Sequence changes in a minibinder against D-aminoacyl-tRNA deacylase

Target, the deacylase from Actinomycetes: MKAVLSRVTSASVTVDGEVVGAIDCPDTCGLLALVGVEAEDGADNLDTMIRKIAELRILPGEVSVADVAAPVLLISQFTLLAHTARGRRPSYSHAAPAHLAEPVIDALAAGLRNRGITVETGRFGAMMEVSSVNSGPFTVLVDC

Starting binder, 64 residues: GADLVFVLLDADGNPVGAIDMKDVENYEQIIRPERNDDGDVVVTVTSVDLKTGERTVERFTFPQ

Structure prediction before any mutation:
Amino acid sequence: MKAVLSRVTSASVTVDGEVVGAIDCPDTCGLLALVGVEAEDGADNLDTMIRKIAELRILPGEVSVADVAAPVLLISQFTLLAHTARGRRPSYSHAAPAHLAEPVIDALAAGLRNRGITVETGRFGAMMEVSSVNSGPFTVLVDC
Amino acid sequence: GADLVFVLLDADGNPVGAIDMKDVENYEQIIRPERNDDGDVVVTVTSVDLKTGERTVERFTFPQ
């Protein structure tokens, strides 16, 4: 399971001109989490990603999302309705098909919410416009 | 930081493209996918450096 975690003061997801998920966190900051589910991902990968998102101390003052109850905008992937003759992406060559990935993303959101974290989501499988105000350089690649 | 990579998936979950981006200090970013008249997917990335107000627009085309 791979994720790109960006520290943000705000982020939103728009589908067909409608905001379907947003966080606004100018004081604590929050995380924009772009998560790629891999075909081999199991419960251990999921549990590790939940812990990494909740507990990495990348918010201002070296605190985690869990420490300050900061919000997370969780986006499963950048979906594009296209077909290619070849997959040649080095980091995501084993991406899970949508019907396997969606339950894992739902479980990731539920695991974070069970820790008392506010989680906003995109629309799985939709063509999503992602907007963010990044508070960086605090972008972290997680590979678990 | 790390290099920022956005992976583009089709409806079946297959990788169809990726966008490599650099992690930069304090910026606004909008990532907009759309389909053009030829049926290609075009991803427009708009970035604003919040210190200077400098705006960049990059387009990435993924042919059918």

The site includes the target's E129 to S135 strand and loops around Q77 to T84, R89 to A95 and P137. Binder strand 3 pairs with that strand through backbone hydrogen bonds, while strand 1 meets target F78 and its surroundings. All structures and binding effects here are model predictions, and experiments might show otherwise. Each mutant is compared with the parent sequence, the best design so far.

Mutant 1. N26->R + R32->Y. Binder loop residue N26 grazes target N134 to G136, and R32, in strand 3, forms a salt bridge with target E129. On this prediction, the pair weakens binding. No reliable pose emerges. Losing the charge pairing may matter, but the changes cannot be separated.

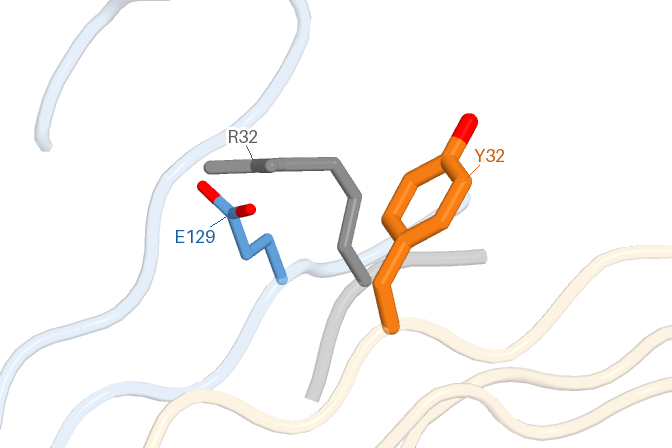
R32->Y beside target E129, with the old side chain gray, the new one orange and target residues blue. These views use one predicted model apiece and draw its polar contacts as dashes; the description keeps to bonds found in a majority of the models.

Mutant 2. G1->V + P15->S + D23->T. Of these binder loop residues, only D23 has steady contacts, lying against target P137 and hydrogen bonding to T139. This mutant is predicted to be the weaker binder. Its placement is uncertain, and D23 is a plausible but unproven source of the loss.

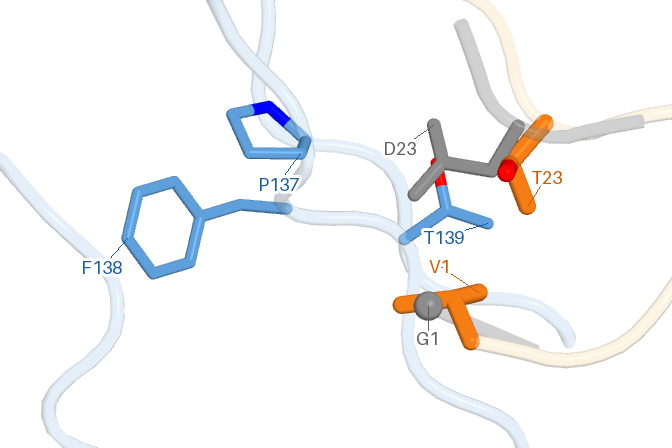
D23->T and G1->V with target P137, F138 and T139.

Mutant 3. N14->K + E28->I + D37->A. Binder E28, in strand 3, rests on target V133, while the two loop residues have no lasting partners. The mutant is modelled to engage the target far more strongly, and becomes the parent sequence. I28 only skims target S132 and V133. As the pose shifts, binder L9 gains target L141 and binder L8 loses target F78. Removing two acids and adding a lysine may suit a site bearing E129, but no single change can be credited.

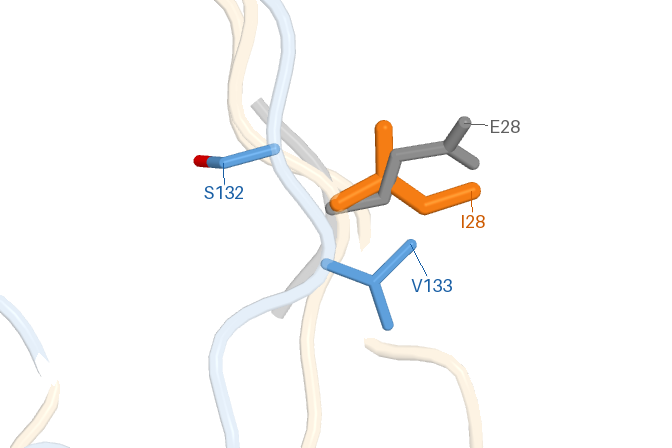
E28->I with target S132 and V133.

Mutant 4. I30->V. Binder I30, in strand 3, lies against target E129. With this change, predicted affinity drops sharply, and the model cannot settle on a pose. Valine suits a strand but is one carbon shorter, so isoleucine's extra reach probably matters.

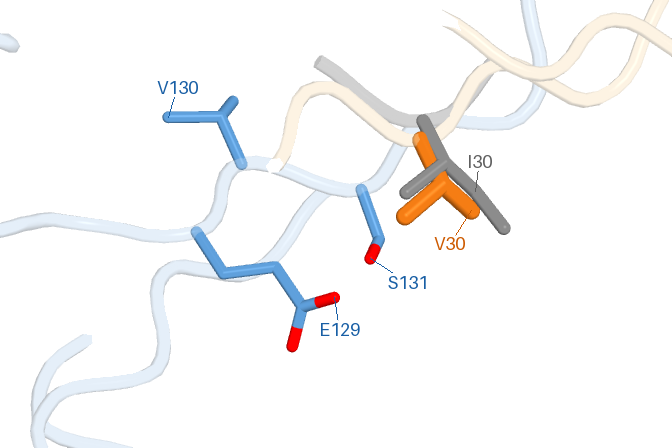
I30->V with target E129, V130 and S131.

Mutant 5. L4->Y + L8->V + Q64->E. In binder strand 1, the L4 backbone hydrogen bonds to target T139 and L8 brushes target L80. Terminal Q64 brushes target H83. Together the changes are predicted to weaken binding. Y4 loses the hydrogen bond, V8 keeps its light contact and E64 has none. Either lost contact could contribute.

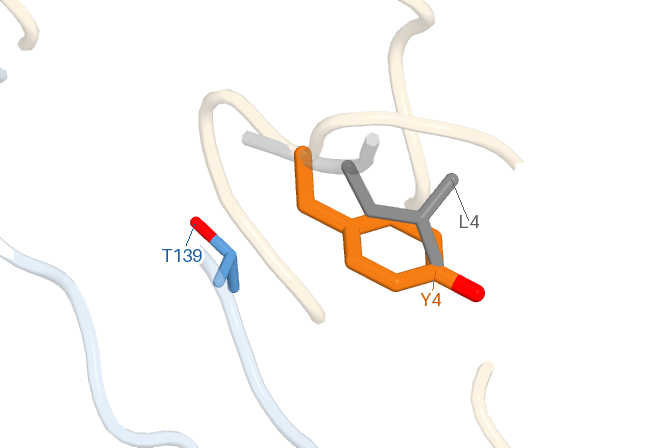
L4->Y with target T139.

Mutant 6. R32->L. In the parent sequence, binder R32 lies against target E129. The mutant is computed to be much the weaker binder and has no dependable pose. A short, neutral side chain is probably a poor substitute for long, positive arginine beside this acid.

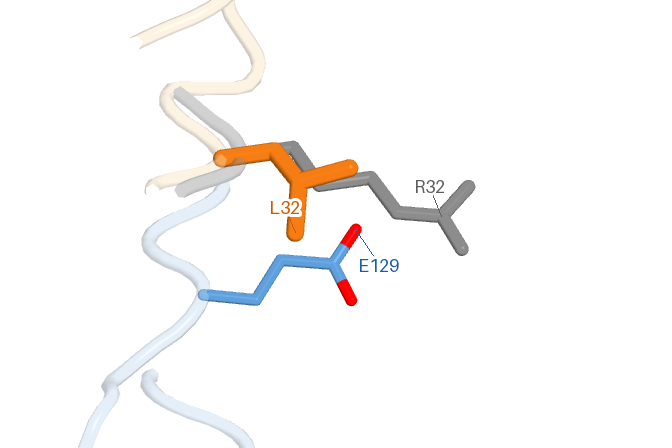
R32->L with target E129.

Mutant 7. L4->A. This changes only the strand 1 residue whose backbone bonds to target T139. The mutant is expected to engage the target less strongly. The pose shifts and A4 has no steady partner. Both tyrosine and alanine lose the bond, suggesting that leucine's shape helps position the backbone.

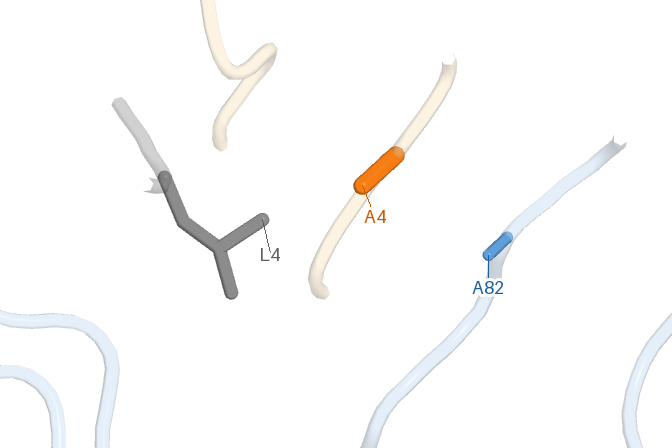
L4->A with target A82, the old binder overlaid on the new pose.

Mutant 8. G1->W + E25->Y + F62->L. Among these binder loop residues, G1 is free, E25 shares a backbone hydrogen bond with target G136, and F62 leans on target H83. Here predicted affinity falls steeply. No trustworthy pose remains to show which change is responsible.

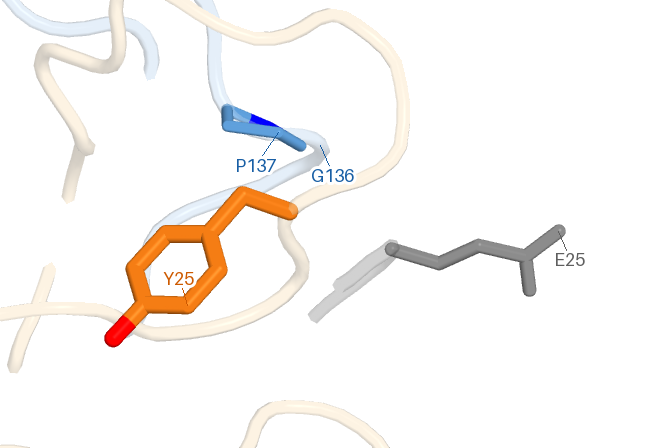
E25->Y with target G136 and P137, the mutant overlaid on the earlier pose.

Mutant 9. I30->T. The binder side chain resting on target E129 becomes smaller and polar. On this prediction, binding is far weaker. T30 still meets E129 and adds a hydrogen bond to target S131, but the binder adopts a different pose. As with valine, lost hydrophobic bulk is the likely cost.

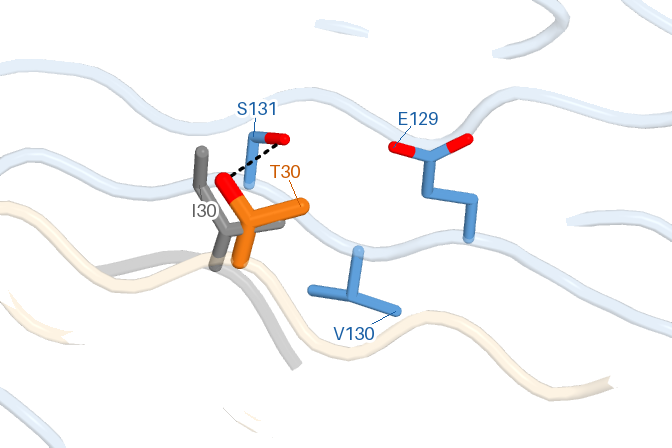
I30->T with target E129, V130 and S131.

Mutant 10. N26->D + I30->T + Q64->S. Binder I30 rests on target E129, while N26 and Q64 lightly touch target N134 to G136 and H83, respectively. This mutant is the weaker predicted binder. T30 again bonds to target S131, D26 stays marginal and S64 loses contact. In a shifted pose, binder L4, V5 and F6 reach target A82, L81 and V4, while binder L9 leaves target L141. These gains may explain why the loss is smaller than with I30->T alone.

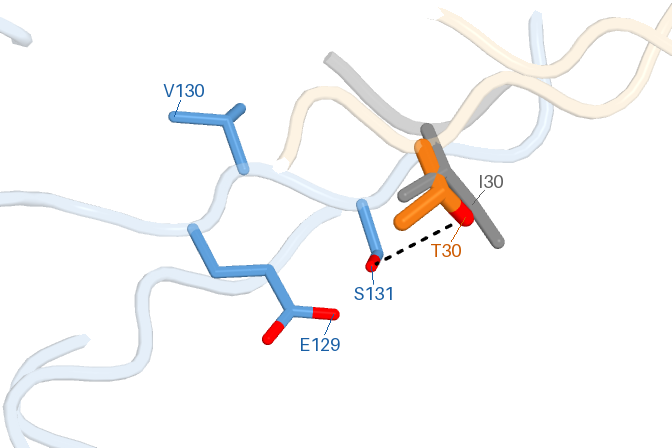
I30->T among target E129, V130 and S131.

Mutant 11. V24->Q. Binder loop residue V24 grazes target G136 and P137. The mutant is modelled to engage the target much less strongly. Q24 grazes the same pair, but the pose shifts and binder L9 loses target L141. Valine may help shape the loop, since the local contacts do not explain the drop.

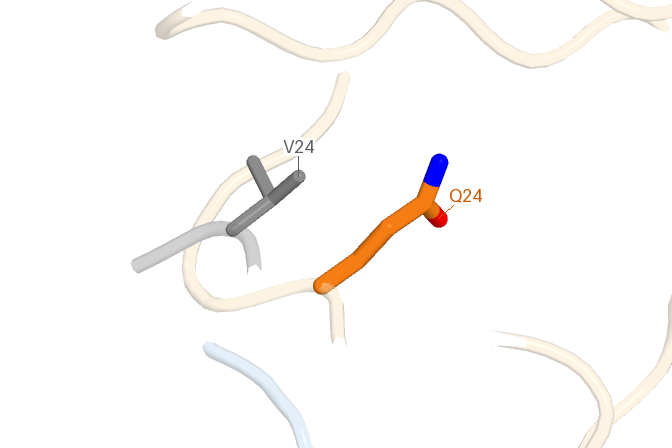
V24->Q, with no target residue near enough to draw.

Mutant 12. F6->L + E25->Y + L50->Y. Binder F6, in strand 1, has no steady partner, the E25 backbone bonds to target G136, and loop residue L50 skims target V133. With these changes, computed affinity falls a long way. The binder docks differently, with L6 on target F138, Y25 on target T48 and R51, and Y50 bonded to target E55. The new contacts apparently cannot replace the earlier arrangement.

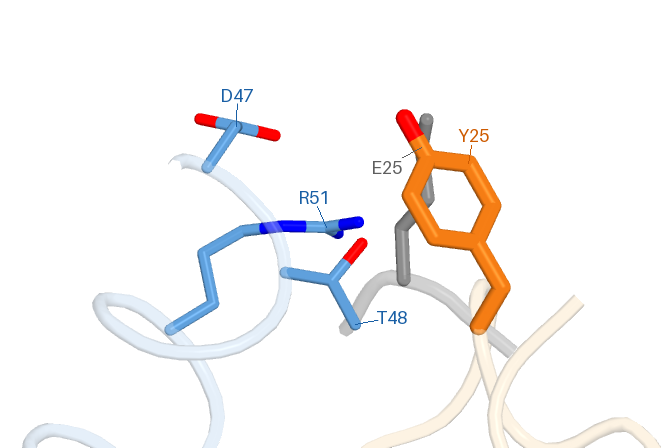
E25->Y with target D47, T48 and R51, the old binder overlaid on the new pose.

Mutant 13. A2->Q + D10->W + R32->K. Binder A2, near the N-terminus, brushes target P137 to T139. D10, in strand 1, meets target T84, and R32 meets target E129. The prediction is much weaker binding, with the pose unresolved. Lysine retains the charge, so arginine's shape may matter too, although bulky W10 or Q2 could equally be responsible.

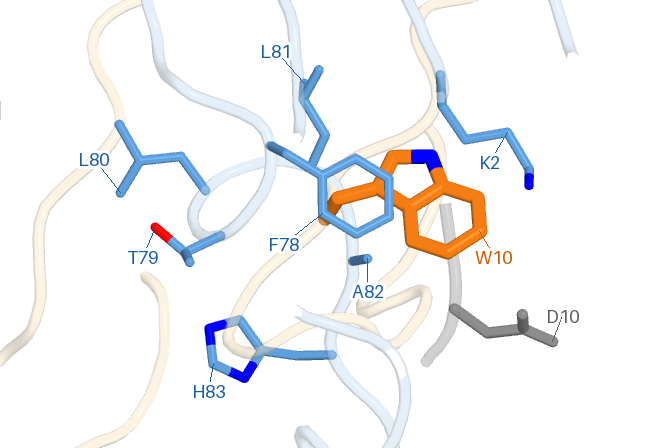
D10->W with target K2 and F78 to H83, the mutant overlaid on the earlier pose.

Mutant 14. Y27->L. Binder Y27, in strand 3, holds target N134 through backbone pairing, a side-chain hydrogen bond and packing. The mutant is predicted to be by far the weaker binder. The pose changes and only the backbone bond survives at L27. Tyrosine's ring and hydroxyl probably both suit the asparagine amide.

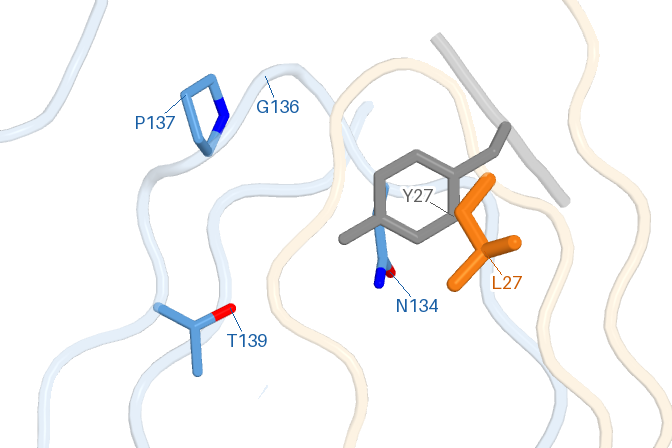
Y27->L with target N134, G136, P137 and T139.

Mutant 15. L9->I. Binder L9, in strand 1, nestles against target L81 and L141 and pairs with the A82 backbone. The mutant is expected to engage the target less strongly. In a shifted pose, I9 pairs with target Q77 instead, and binder M21 reaches target T139. Branching closer to the backbone may spoil leucine's hydrophobic fit.

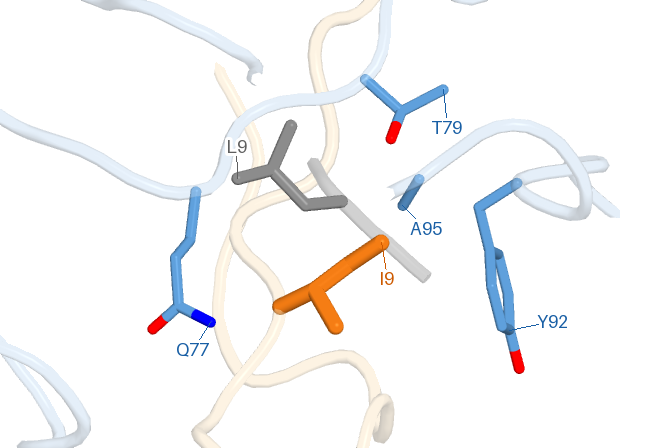
L9->I with target Q77, T79, Y92 and A95, the old binder overlaid on the new pose.

Mutant 16. S47->L. Binder S47, in strand 4, has no steady target contact. With leucine here, predicted affinity climbs, and this becomes the parent sequence. L47 also stays off the target. The pose shifts so that binder A2 meets target P137 and binder N26 bonds to the target G136 backbone, while binder L9 leaves target L141. The benefit appears indirect, perhaps acting through the binder's own sheet.

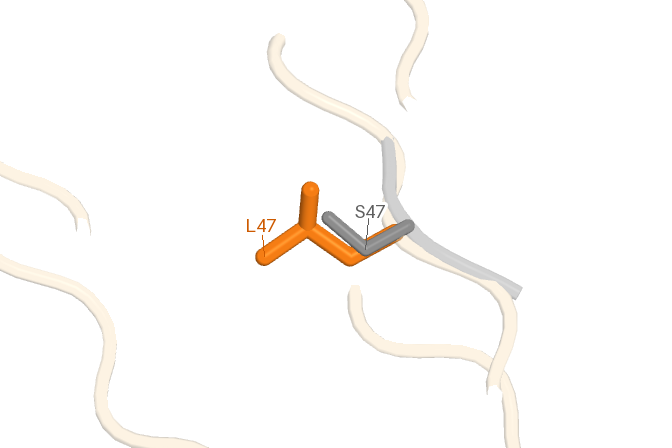
S47->L, with no target residue near enough to draw.

Mutant 17. I31->Y + F62->L. Binder I31, in strand 3, pairs with the target V130 backbone, and loop residue F62 now has no steady partner. On this prediction, the pair strengthens binding, and both are carried forward. Y31 keeps the pairing, lies against target Q77 and T79, and hydrogen bonds to T79, which L62 just brushes. Tyrosine's reach and hydroxyl plausibly suit this polar patch, though its contribution is not isolated.

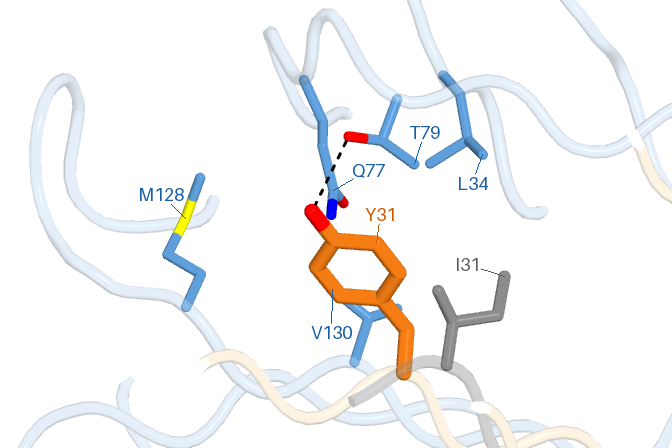
I31->Y with target L34, Q77, T79, M128 and V130.

Mutant 18. A18->D + V24->I. Binder A18, in strand 2, grazes target R89, and V24 grazes target G136 and P137. The mutant is computed to be much the weaker binder. D18 forms a salt bridge with R89, while I24 skims only P137. Binder E25 gains target G136 and P137, and binder Y27 bonds to target H83, but binder A2 loses P137. These contacts do not explain the drop, though a larger residue at 24 again accompanies it.

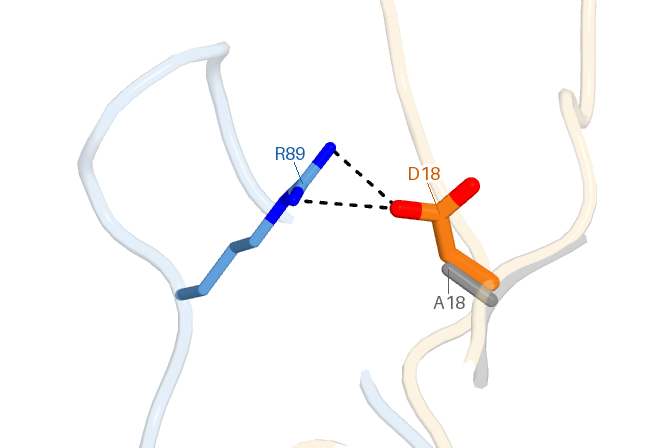
A18->D with target R89.

Mutant 19. F6->W + I30->V + R32->F. Binder F6 brushes target L81 and A82, while I30 and R32 both lie against target E129. The mutant is modelled to engage the target far less strongly, and no clear pose forms. This fits the earlier losses at 30 and 32, leaving the effect of W6 unknown.

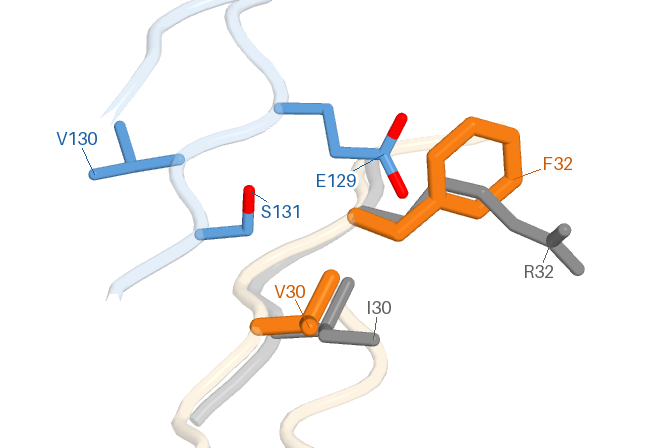
I30->V and R32->F with target E129, V130 and S131.

The best design is mutant 17, carrying N14->K + E28->I + D37->A + S47->L + I31->Y + F62->L. Its interface is modelled confidently, and it is predicted to bind far more strongly than the starting binder.

Final binder: GADLVFVLLDADGKPVGAIDMKDVENYIQIYRPERNADGDVVVTVTLVDLKTGERTVERFTLPQ

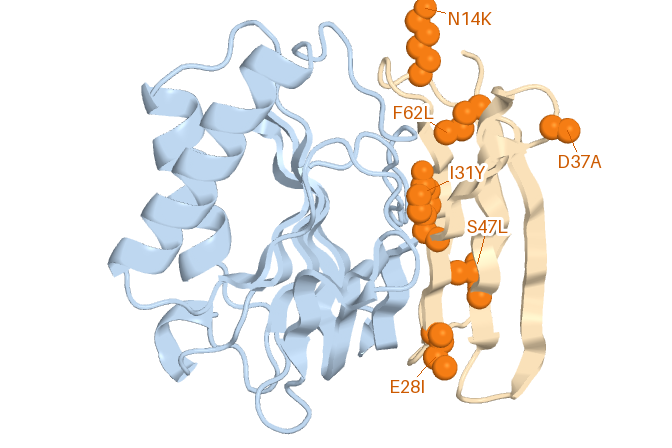
The final complex, with the target pale blue, the binder pale orange and side chains that differ from the start as orange spheres.

For this target, the predictions favor a binder strand whose positions 27, 29 and 31 pair with target N134, S132 and V130. They favor tyrosine at 27 against target N134, and isoleucine at 30 and arginine at 32 against target E129. Tyrosine at 31, tested only alongside L62, reaches target Q77 and T79, and binder P33 covers target M127 and M128. In strand 1, leucine is preferred at 4 and 9, which finally rest on target P137 and S91. Away from close contact, valine at 24 and leucine at 47 are favored.

The predictions argue against shrinking binder position 30, replacing R32 or Y27, and enlarging position 24. They also warn against judging a change by one new polar contact, since both a hydrogen bond to target S131 and a salt bridge to target R89 appear in mutants with weaker predicted binding.